Interviewer: The target is the dinitrogenase iron-molybdenum cofactor biosynthesis domain-containing protein from a Deltaproteobacteria bacterium.

Its sequence is: MKIAIPTFGPRVSPRFDCAPCLLLFTLENGKVVGSENFSLQSWDRLQRLEKLKELGVHTLICGAIDGHSAQVLEDSRVRVISWVAGEAGEALRRFLEGRLRSGAELCPPCRRGRRRAGNCCGQKKSNRGGSP

The starting minibinder, 63 residues long, is: QASINFTAEELLYFSKGAFKYFSKNQLRLILRNAKRVRAKEPNARIKKELFNFIKKIKKILKQ

A model of the two together, with the target as the first chain:
Amino acid sequence: MKIAIPTFGPRVSPRFDCAPCLLLFTLENGKVVGSENFSLQSWDRLQRLEKLKELGVHTLICGAIDGHSAQVLEDSRVRVISWVAGEAGEALRRFLEGRLRSGAELCPPCRRGRRRAGNCCGQKKSNRGGSP
Amino acid sequence: QASINFTAEELLYFSKGAFKYFSKNQLRLILRNAKRVRAKEPNARIKKELFNFIKKIKKILKQ
Repeated sequence: MKIAIPTFGPRVSPRFDCAPCLLLFTLENGKVVGSENFSLQSWDRLQRLEKLKELGVHTLICGAIDGHSAQVLEDSRVRVISWVAGEAGEALRRFLEGRLRSGAELCPPCRRGRRRAGNCCGQKKSNRGGSP
Repeated sequence: QASINFTAEELLYFSKGAFKYFSKNQLRLILRNAKRVRAKEPNARIKKELFNFIKKIKKILKQ
């Protein structure tokens, strides 16, 4: 299983679309068995999405992410945990403990009105419920 | 209730991109974060940049 974290120095990048670097963690049996670091500085948004697909990323842990990018990733069965702020290592630790959730309540299916079937519950658009 | 804790540098980096993809509630969380960080910011230049960022978000929220 592979976890990707777009980074800004030691921290989760505040935005997915222009993050300068990407940390990739490989997990086996719930344990980190490897990591790699990639520069993304010359890449546009489409190239970033393609790289995540090529790497076989299962989960993206990121800061702010635009709706189109989130939709593309979900359509490719990539789990998106978004609006995360803080140290990348802390974000990973919380994820491994099962305690990391999206901070800005951007559930990808949560839009005005009822989402298409199989999507987020009707109250996830509230910003009150996103904090761990 | 929910809070986002971006640093001053992260907020100014965030400000470089478009805001149209974010909901008003999400922008209100960013605004709250930016106000807290600006209040504690000792560097006058960064404090001014944060003020300008706050103004930009407020303008969008009025639309």

Designer: Every structure and every effect on binding here is a computer prediction, not a measurement.

Interviewer: The first design makes Y13F and F14M in the binder's first helix. What happens?

Designer: Computed binding is essentially unchanged, so the starting design remains the baseline. Without its hydroxyl, position 13 loses a hydrogen bond to the backbone of target C18. The ring still meets target F8, P14 and C18, but leaves P20. Methionine at 14 keeps hold of target R15 and trades A64 for P14 as the binder repositions.

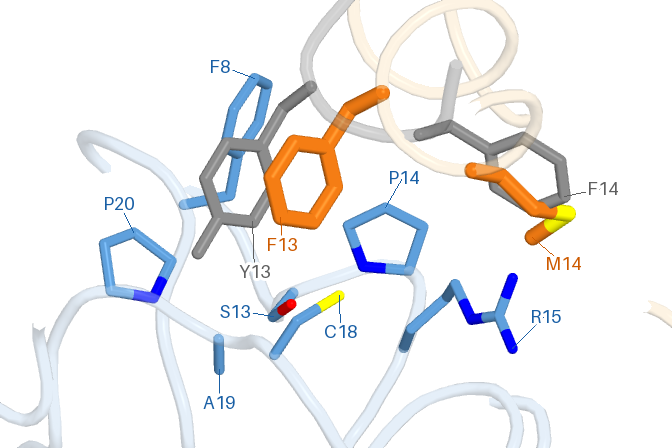
Y13F and F14M, with old side chains in gray, new ones in orange, and target residues including F8, P14, R15 and C18 in blue. These views use one predicted model apiece and draw its polar contacts as dashes; the text follows the consensus of the predictions, so the two can differ.

Interviewer: What about F6L with K16F?

Designer: The modelled interface deteriorates sharply. Binder F6, in the opening loop, rests against target P14 and A85, while K16 in the first helix has no consistent partner. The variant cannot be placed reliably. Losing the aromatic ring at 6 is a plausible cause, but the mutations aren't separated.

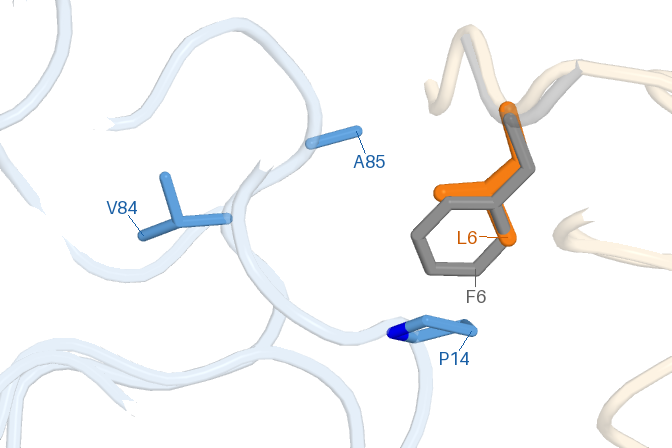
F6L, overlaid on the earlier pose, beside target P14, V84 and A85.

Interviewer: And Q1T with F6A?

Designer: That design comes out behind in the prediction. Binder Q1, at the tip of the chain, has no stable contact to lose, whereas alanine at 6 removes the ring that covers target P14 and A85. The binder's placement is again uncertain, and I suspect position 6 because both designs change it.

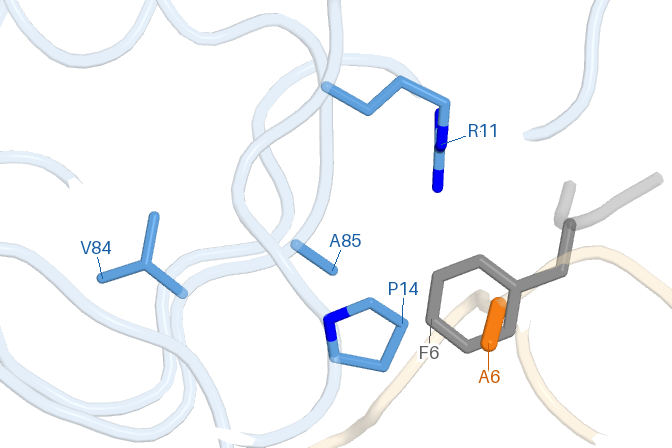
F6A near target R11, P14, V84 and A85.

Interviewer: What does G17Y do?

Designer: Its predicted effect is strongly negative. Binder G17, in the loop after the first helix, hydrogen-bonds through its backbone to target R15. With tyrosine there, no dependable arrangement of the complex emerges, so the contacts can't tell us why it fares badly in this sequence.

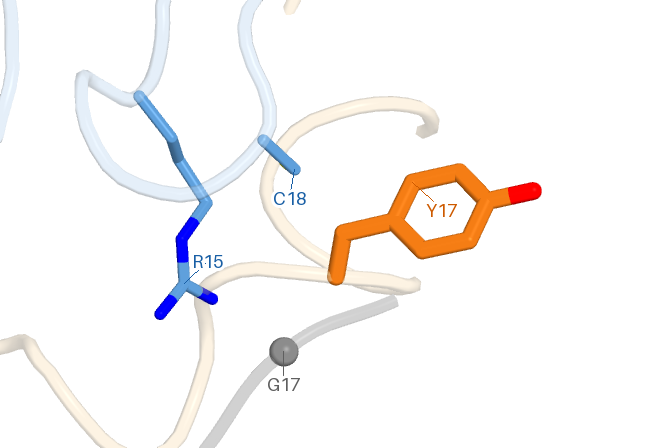
G17Y, overlaid on the earlier pose, with target R15 and C18.

Interviewer: How does Y21M fare?

Designer: The modelled interface improves, and Y21M enters the baseline. This binder loop position lies against target D66 both before and after, although the binder sits differently. A flexible methionine may settle there more easily than a rigid ring, but no new partner explains the gain.

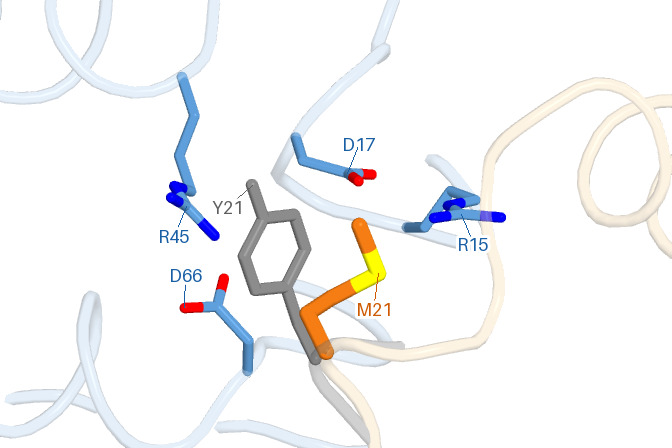
Y21M near target R15, D17, R45 and D66, with the old binder overlaid on the new pose.

Interviewer: With M21 in place, what follows from Y13D?

Designer: Computed binding goes down. In the baseline, binder Y13 spans target F8, C18 and P20 and hydrogen-bonds to the C18 backbone. Aspartate reaches only target P14, and as the binder moves, its F14 loses touch with that proline. A short, charged side chain seems poorly suited to this largely nonpolar patch.

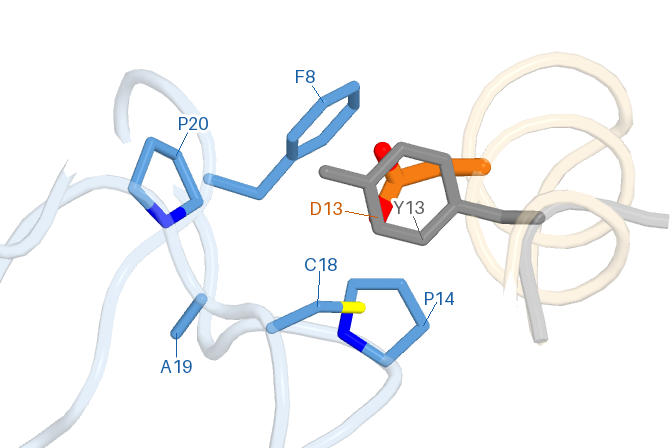
Y13D with target F8, P14, C18 and P20.

Interviewer: What about E9A and Y13L, both in the binder's first helix?

Designer: They come out far behind in the prediction. Alanine gives up the contact that binder E9 makes with target F8. Leucine meets target F8 and P14 in an altered pose, but loses C18, P20 and the hydrogen bond. Hydrophobicity alone may be insufficient at 13, though E9A could share the blame.

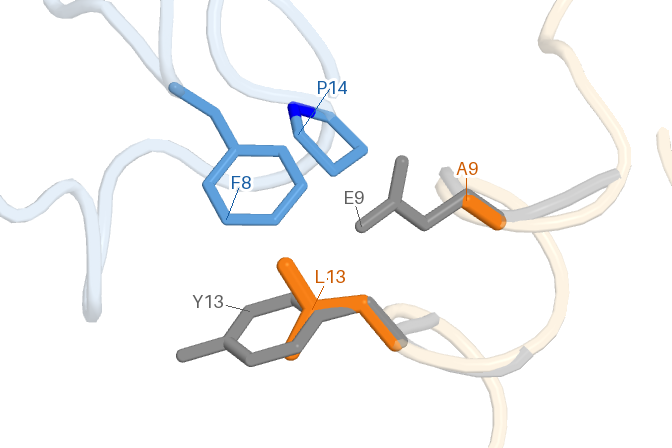
Y13L and E9A near target F8 and P14, with the old binder overlaid on the new pose.

Interviewer: E10R reverses a charge in the same helix. What is the result?

Designer: Computed binding drops steeply. Binder E10 forms a salt bridge with target R11 and also lies against target F8 and P14. Arginine would put a positive charge beside another, and that repulsion may be why the variant has no well-defined position on the target.

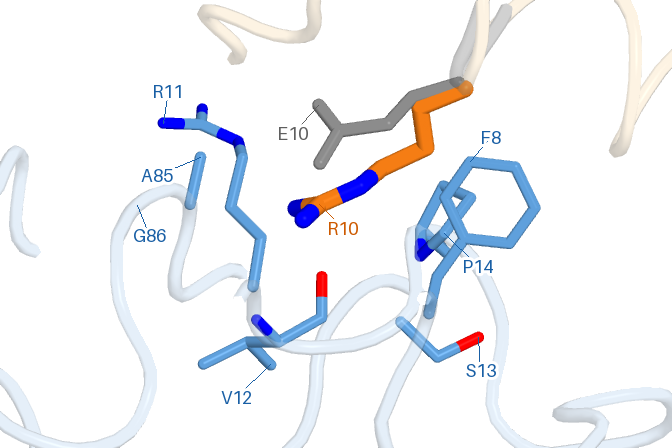
E10R, overlaid on the earlier pose, among target residues including F8, R11 and P14.

Interviewer: How do Q1I and F14S perform together?

Designer: The predicted effect is heavily negative. Serine retains the backbone hydrogen bond and contact with target R15, but loses the phenylalanine's reach to target P14 and A64. Binder I1 only grazes target L106. The binder moves, and its N5 gains a backbone hydrogen bond to target R11, apparently too little to offset the lost packing.

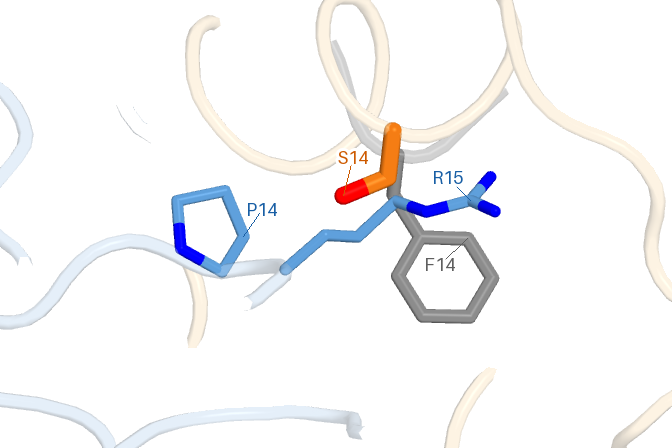
F14S beside target P14 and R15, with the old binder overlaid on the new pose.

Interviewer: What happens with I30M, in the binder's second helix?

Designer: The modelled interface deteriorates. Both side chains lean on target W83, so the contacts don't explain the difference. Perhaps the stiffer, branched isoleucine fits against the indole ring better.

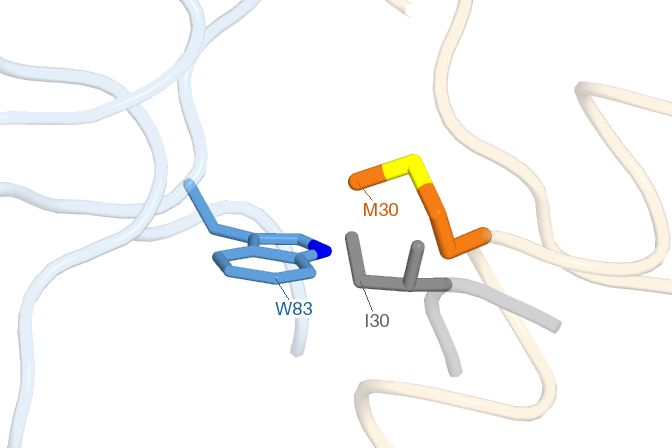
I30M beside target W83.

Interviewer: And G17Y combined with L29I?

Designer: This design comes out ahead in the prediction, and both mutations join M21 in the baseline. Binder G17 only brushes target R15 by this stage, whereas Y17 makes a backbone hydrogen bond to it and rests against target C18. In the second helix, I29 keeps the leucine's contact with target W83 and adds A104. The binder also resettles. Since G17Y alone does so poorly in the starting design, its effect probably depends on M21, I29 or both, and neither new mutation can take sole credit.

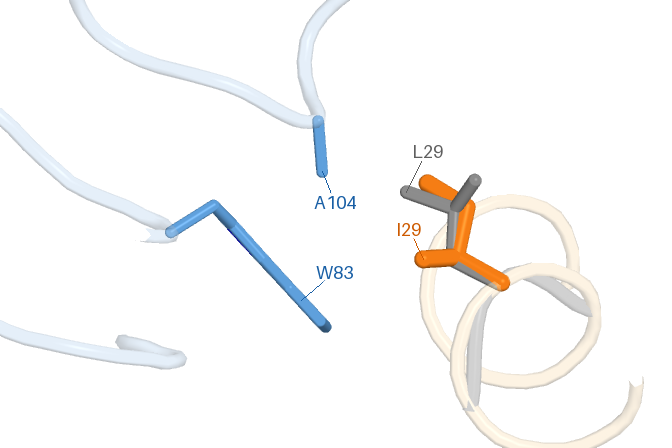
L29I with target W83 and A104, the old binder overlaid on the new pose.

Interviewer: What does F6R do to that baseline?

Designer: Computed binding falls a long way. Binder F6 now nestles among target P14, W83 and A85, and with arginine the prediction cannot settle on a placement. The likely problem is exchanging an aromatic ring for a charged group that is costly to bury against nonpolar surfaces.

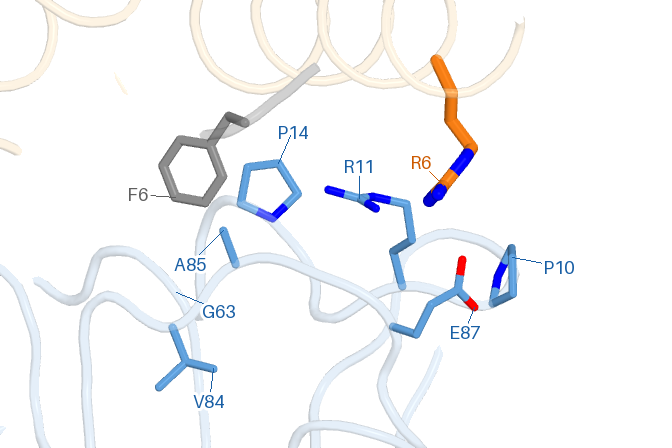
F6R, overlaid on the earlier pose, near target residues including R11, P14 and A85.

Interviewer: How about A18P, in the loop after the binder's first helix?

Designer: The predicted effect is positive, so P18 is carried forward. The backbone hydrogen bond to target R15 survives, as proline can still accept one through its carbonyl. Elsewhere, binder N5 gains packing and a hydrogen bond with target E105, while binder F6 loses target W83. Proline restricts the backbone and may hold the loop in a useful shape.

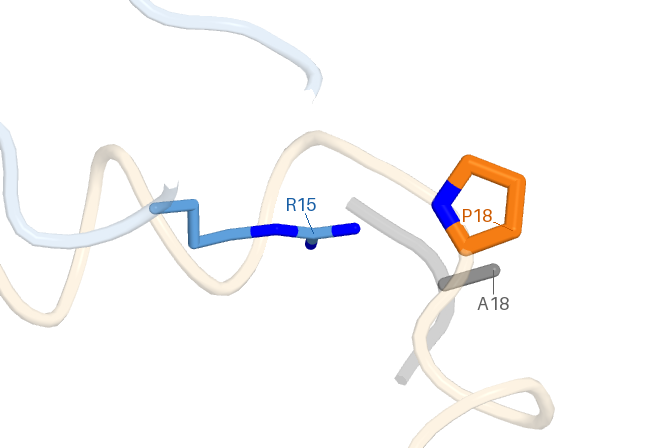
A18P beside target R15.

Interviewer: What comes of F14M with I60L?

Designer: The pair comes out behind in the prediction. Methionine keeps the phenylalanine's contacts with target P14 and R15, including the backbone hydrogen bond. Position 60, in the binder's third helix, has no lasting contact either way. The binder reorients and its F6 regains target W83, but none of this clearly accounts for the decline.

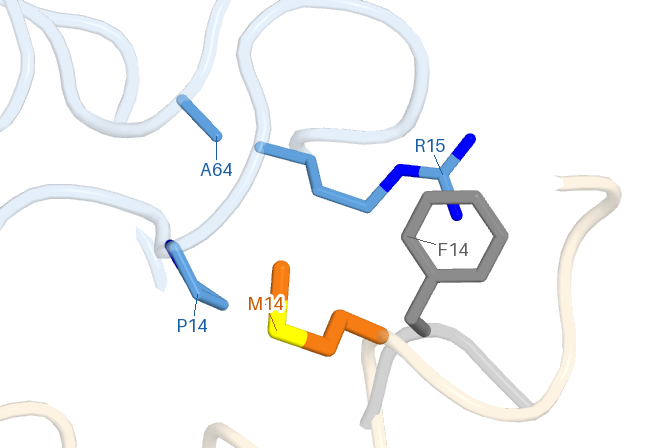
F14M with target P14, R15 and A64.

Interviewer: And K58E, also in the third helix?

Designer: Computed binding goes down. Neither lysine nor glutamate engages the target consistently, so the contacts offer no explanation. Reversing the charge might affect the binder's own helix or its longer-range electrostatics.

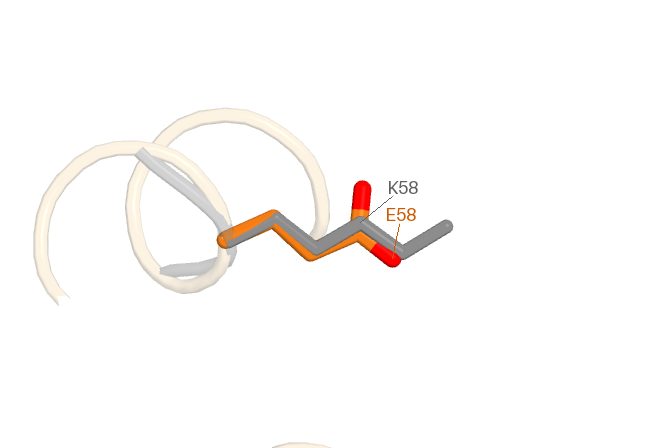
K58E, with the old binder overlaid on the new pose and no target residue near enough to draw.

Interviewer: What does F14M do alone?

Designer: The modelled interface deteriorates badly. Position 14 still meets target P14 and R15 and keeps its backbone hydrogen bond, but the binder moves and its N5 loses the hydrogen bond to target E105. A mutation can preserve its own partners and still disturb contacts elsewhere.

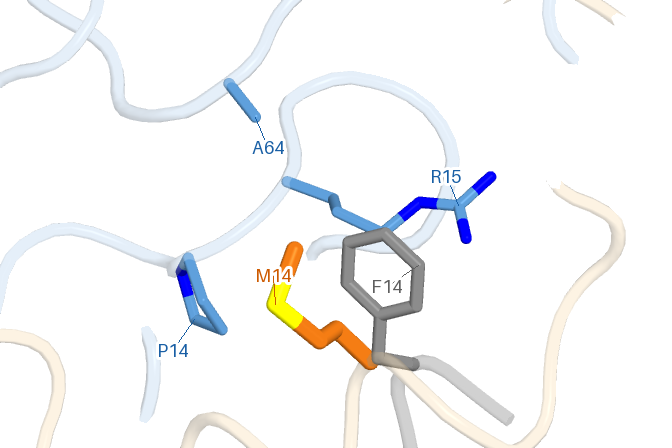
F14M near target P14, R15 and A64.

Interviewer: What about F22L with Q26Y?

Designer: The predicted effect is large and negative. Binder F22, in the loop before the second helix, covers target R15, A64, I65 and D66. Q26, within that helix, hydrogen-bonds to the backbone of target I65 and touches target W83. The variant has no trustworthy placement. Leucine offers less surface and tyrosine lacks glutamine's amide, so either could be responsible.

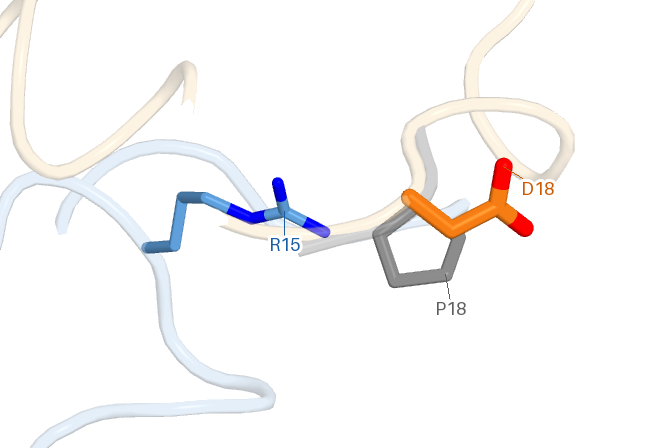
P18D beside target R15.



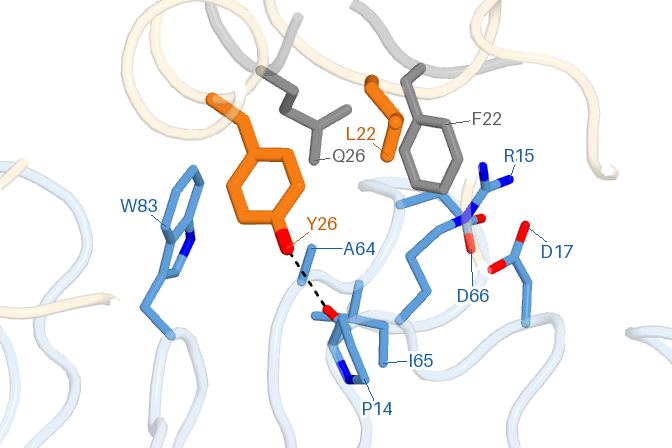
F22L and Q26Y among target residues including R15, A64, I65, D66 and W83.

Interviewer: Just before that pair in the order of designs comes P18D, on the same baseline. How does it fare?

Designer: It comes out behind in the prediction, so proline stays. Aspartate preserves the binder loop's backbone hydrogen bond to target R15, but forms no salt bridge with it despite the opposite charge. That fits the idea that loop shape matters at 18.

Interviewer: And F6W together with F14M?

Designer: Computed binding goes up, and this becomes the baseline. Tryptophan retains target P14 and A85 and extends to W83, while M14 keeps the same contacts with target P14 and R15. Binder T7 gains target R11, although binder I4 loses target A85 and binder N5 lets go of target E105. F14M alone is strongly unfavorable on the same baseline, so F6W makes the difference, plausibly because its larger ring covers more of the nonpolar patch. Whether W6 would do better with F14 is untested.

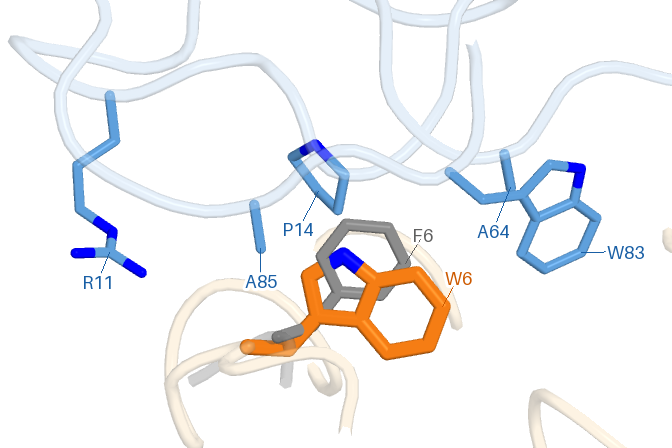
F6W near target R11, P14, A64, W83 and A85, with the old binder overlaid on the new pose.

Interviewer: Which design is best overall?

Designer: That one, carrying F6W, F14M, G17Y, A18P, Y21M and L29I. It comes out far ahead of the start in the prediction, and its interface is modelled with confidence.

Its sequence is: QASINWTAEELLYMSKYPFKMFSKNQLRIILRNAKRVRAKEPNARIKKELFNFIKKIKKILKQ

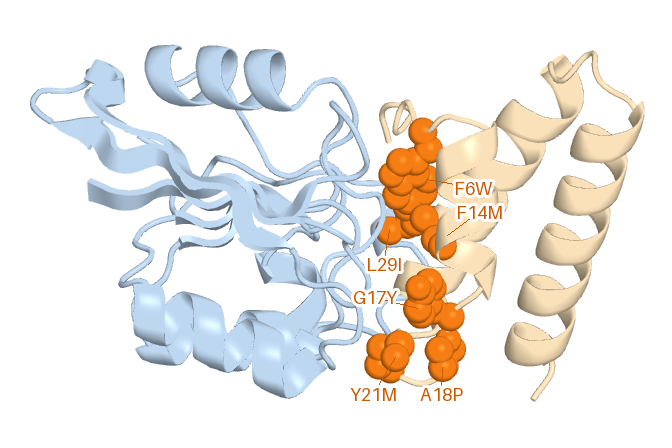
The whole final complex, with the target in pale blue, the binder in pale orange and side chains that differ from the start as orange spheres.

Interviewer: So what does this target want from a binder?

Designer: The predictions favor a large aromatic side chain at binder position 6, against target P14, W83 and A85, and glutamate at 10, paired with target R11. They favor an aromatic ring at 13, over target F8 and C18, where the hydroxyl may be dispensable. Position 14 appears to need a sizeable nonpolar side chain against target P14 and R15, with methionine acceptable only alongside certain other mutations.

In the binder's following loop, the favored arrangement offers backbone hydrogen bonds to target R15 from positions 17 and 18, with proline at 18 and, depending on context, tyrosine at 17. Methionine is preferred at 21, beside target D66. Binder F22 and Q26 are worth retaining around target I65, though they are only tested together. Isoleucines at 29 and 30 supply branched, nonpolar contact with target W83.

The predictions disfavor charged replacements such as arginine at binder position 6 and aspartate at 13 or 18, along with charge reversal at 10 and even at 58, away from the interface. Designs that swap the rings at 6, 13, 14 or 22 for leucine, alanine or serine also fall behind, though each carries a second mutation. Above all, the predictions favor judging mutations in context, since one that lowers computed binding alone can still belong to the best combination.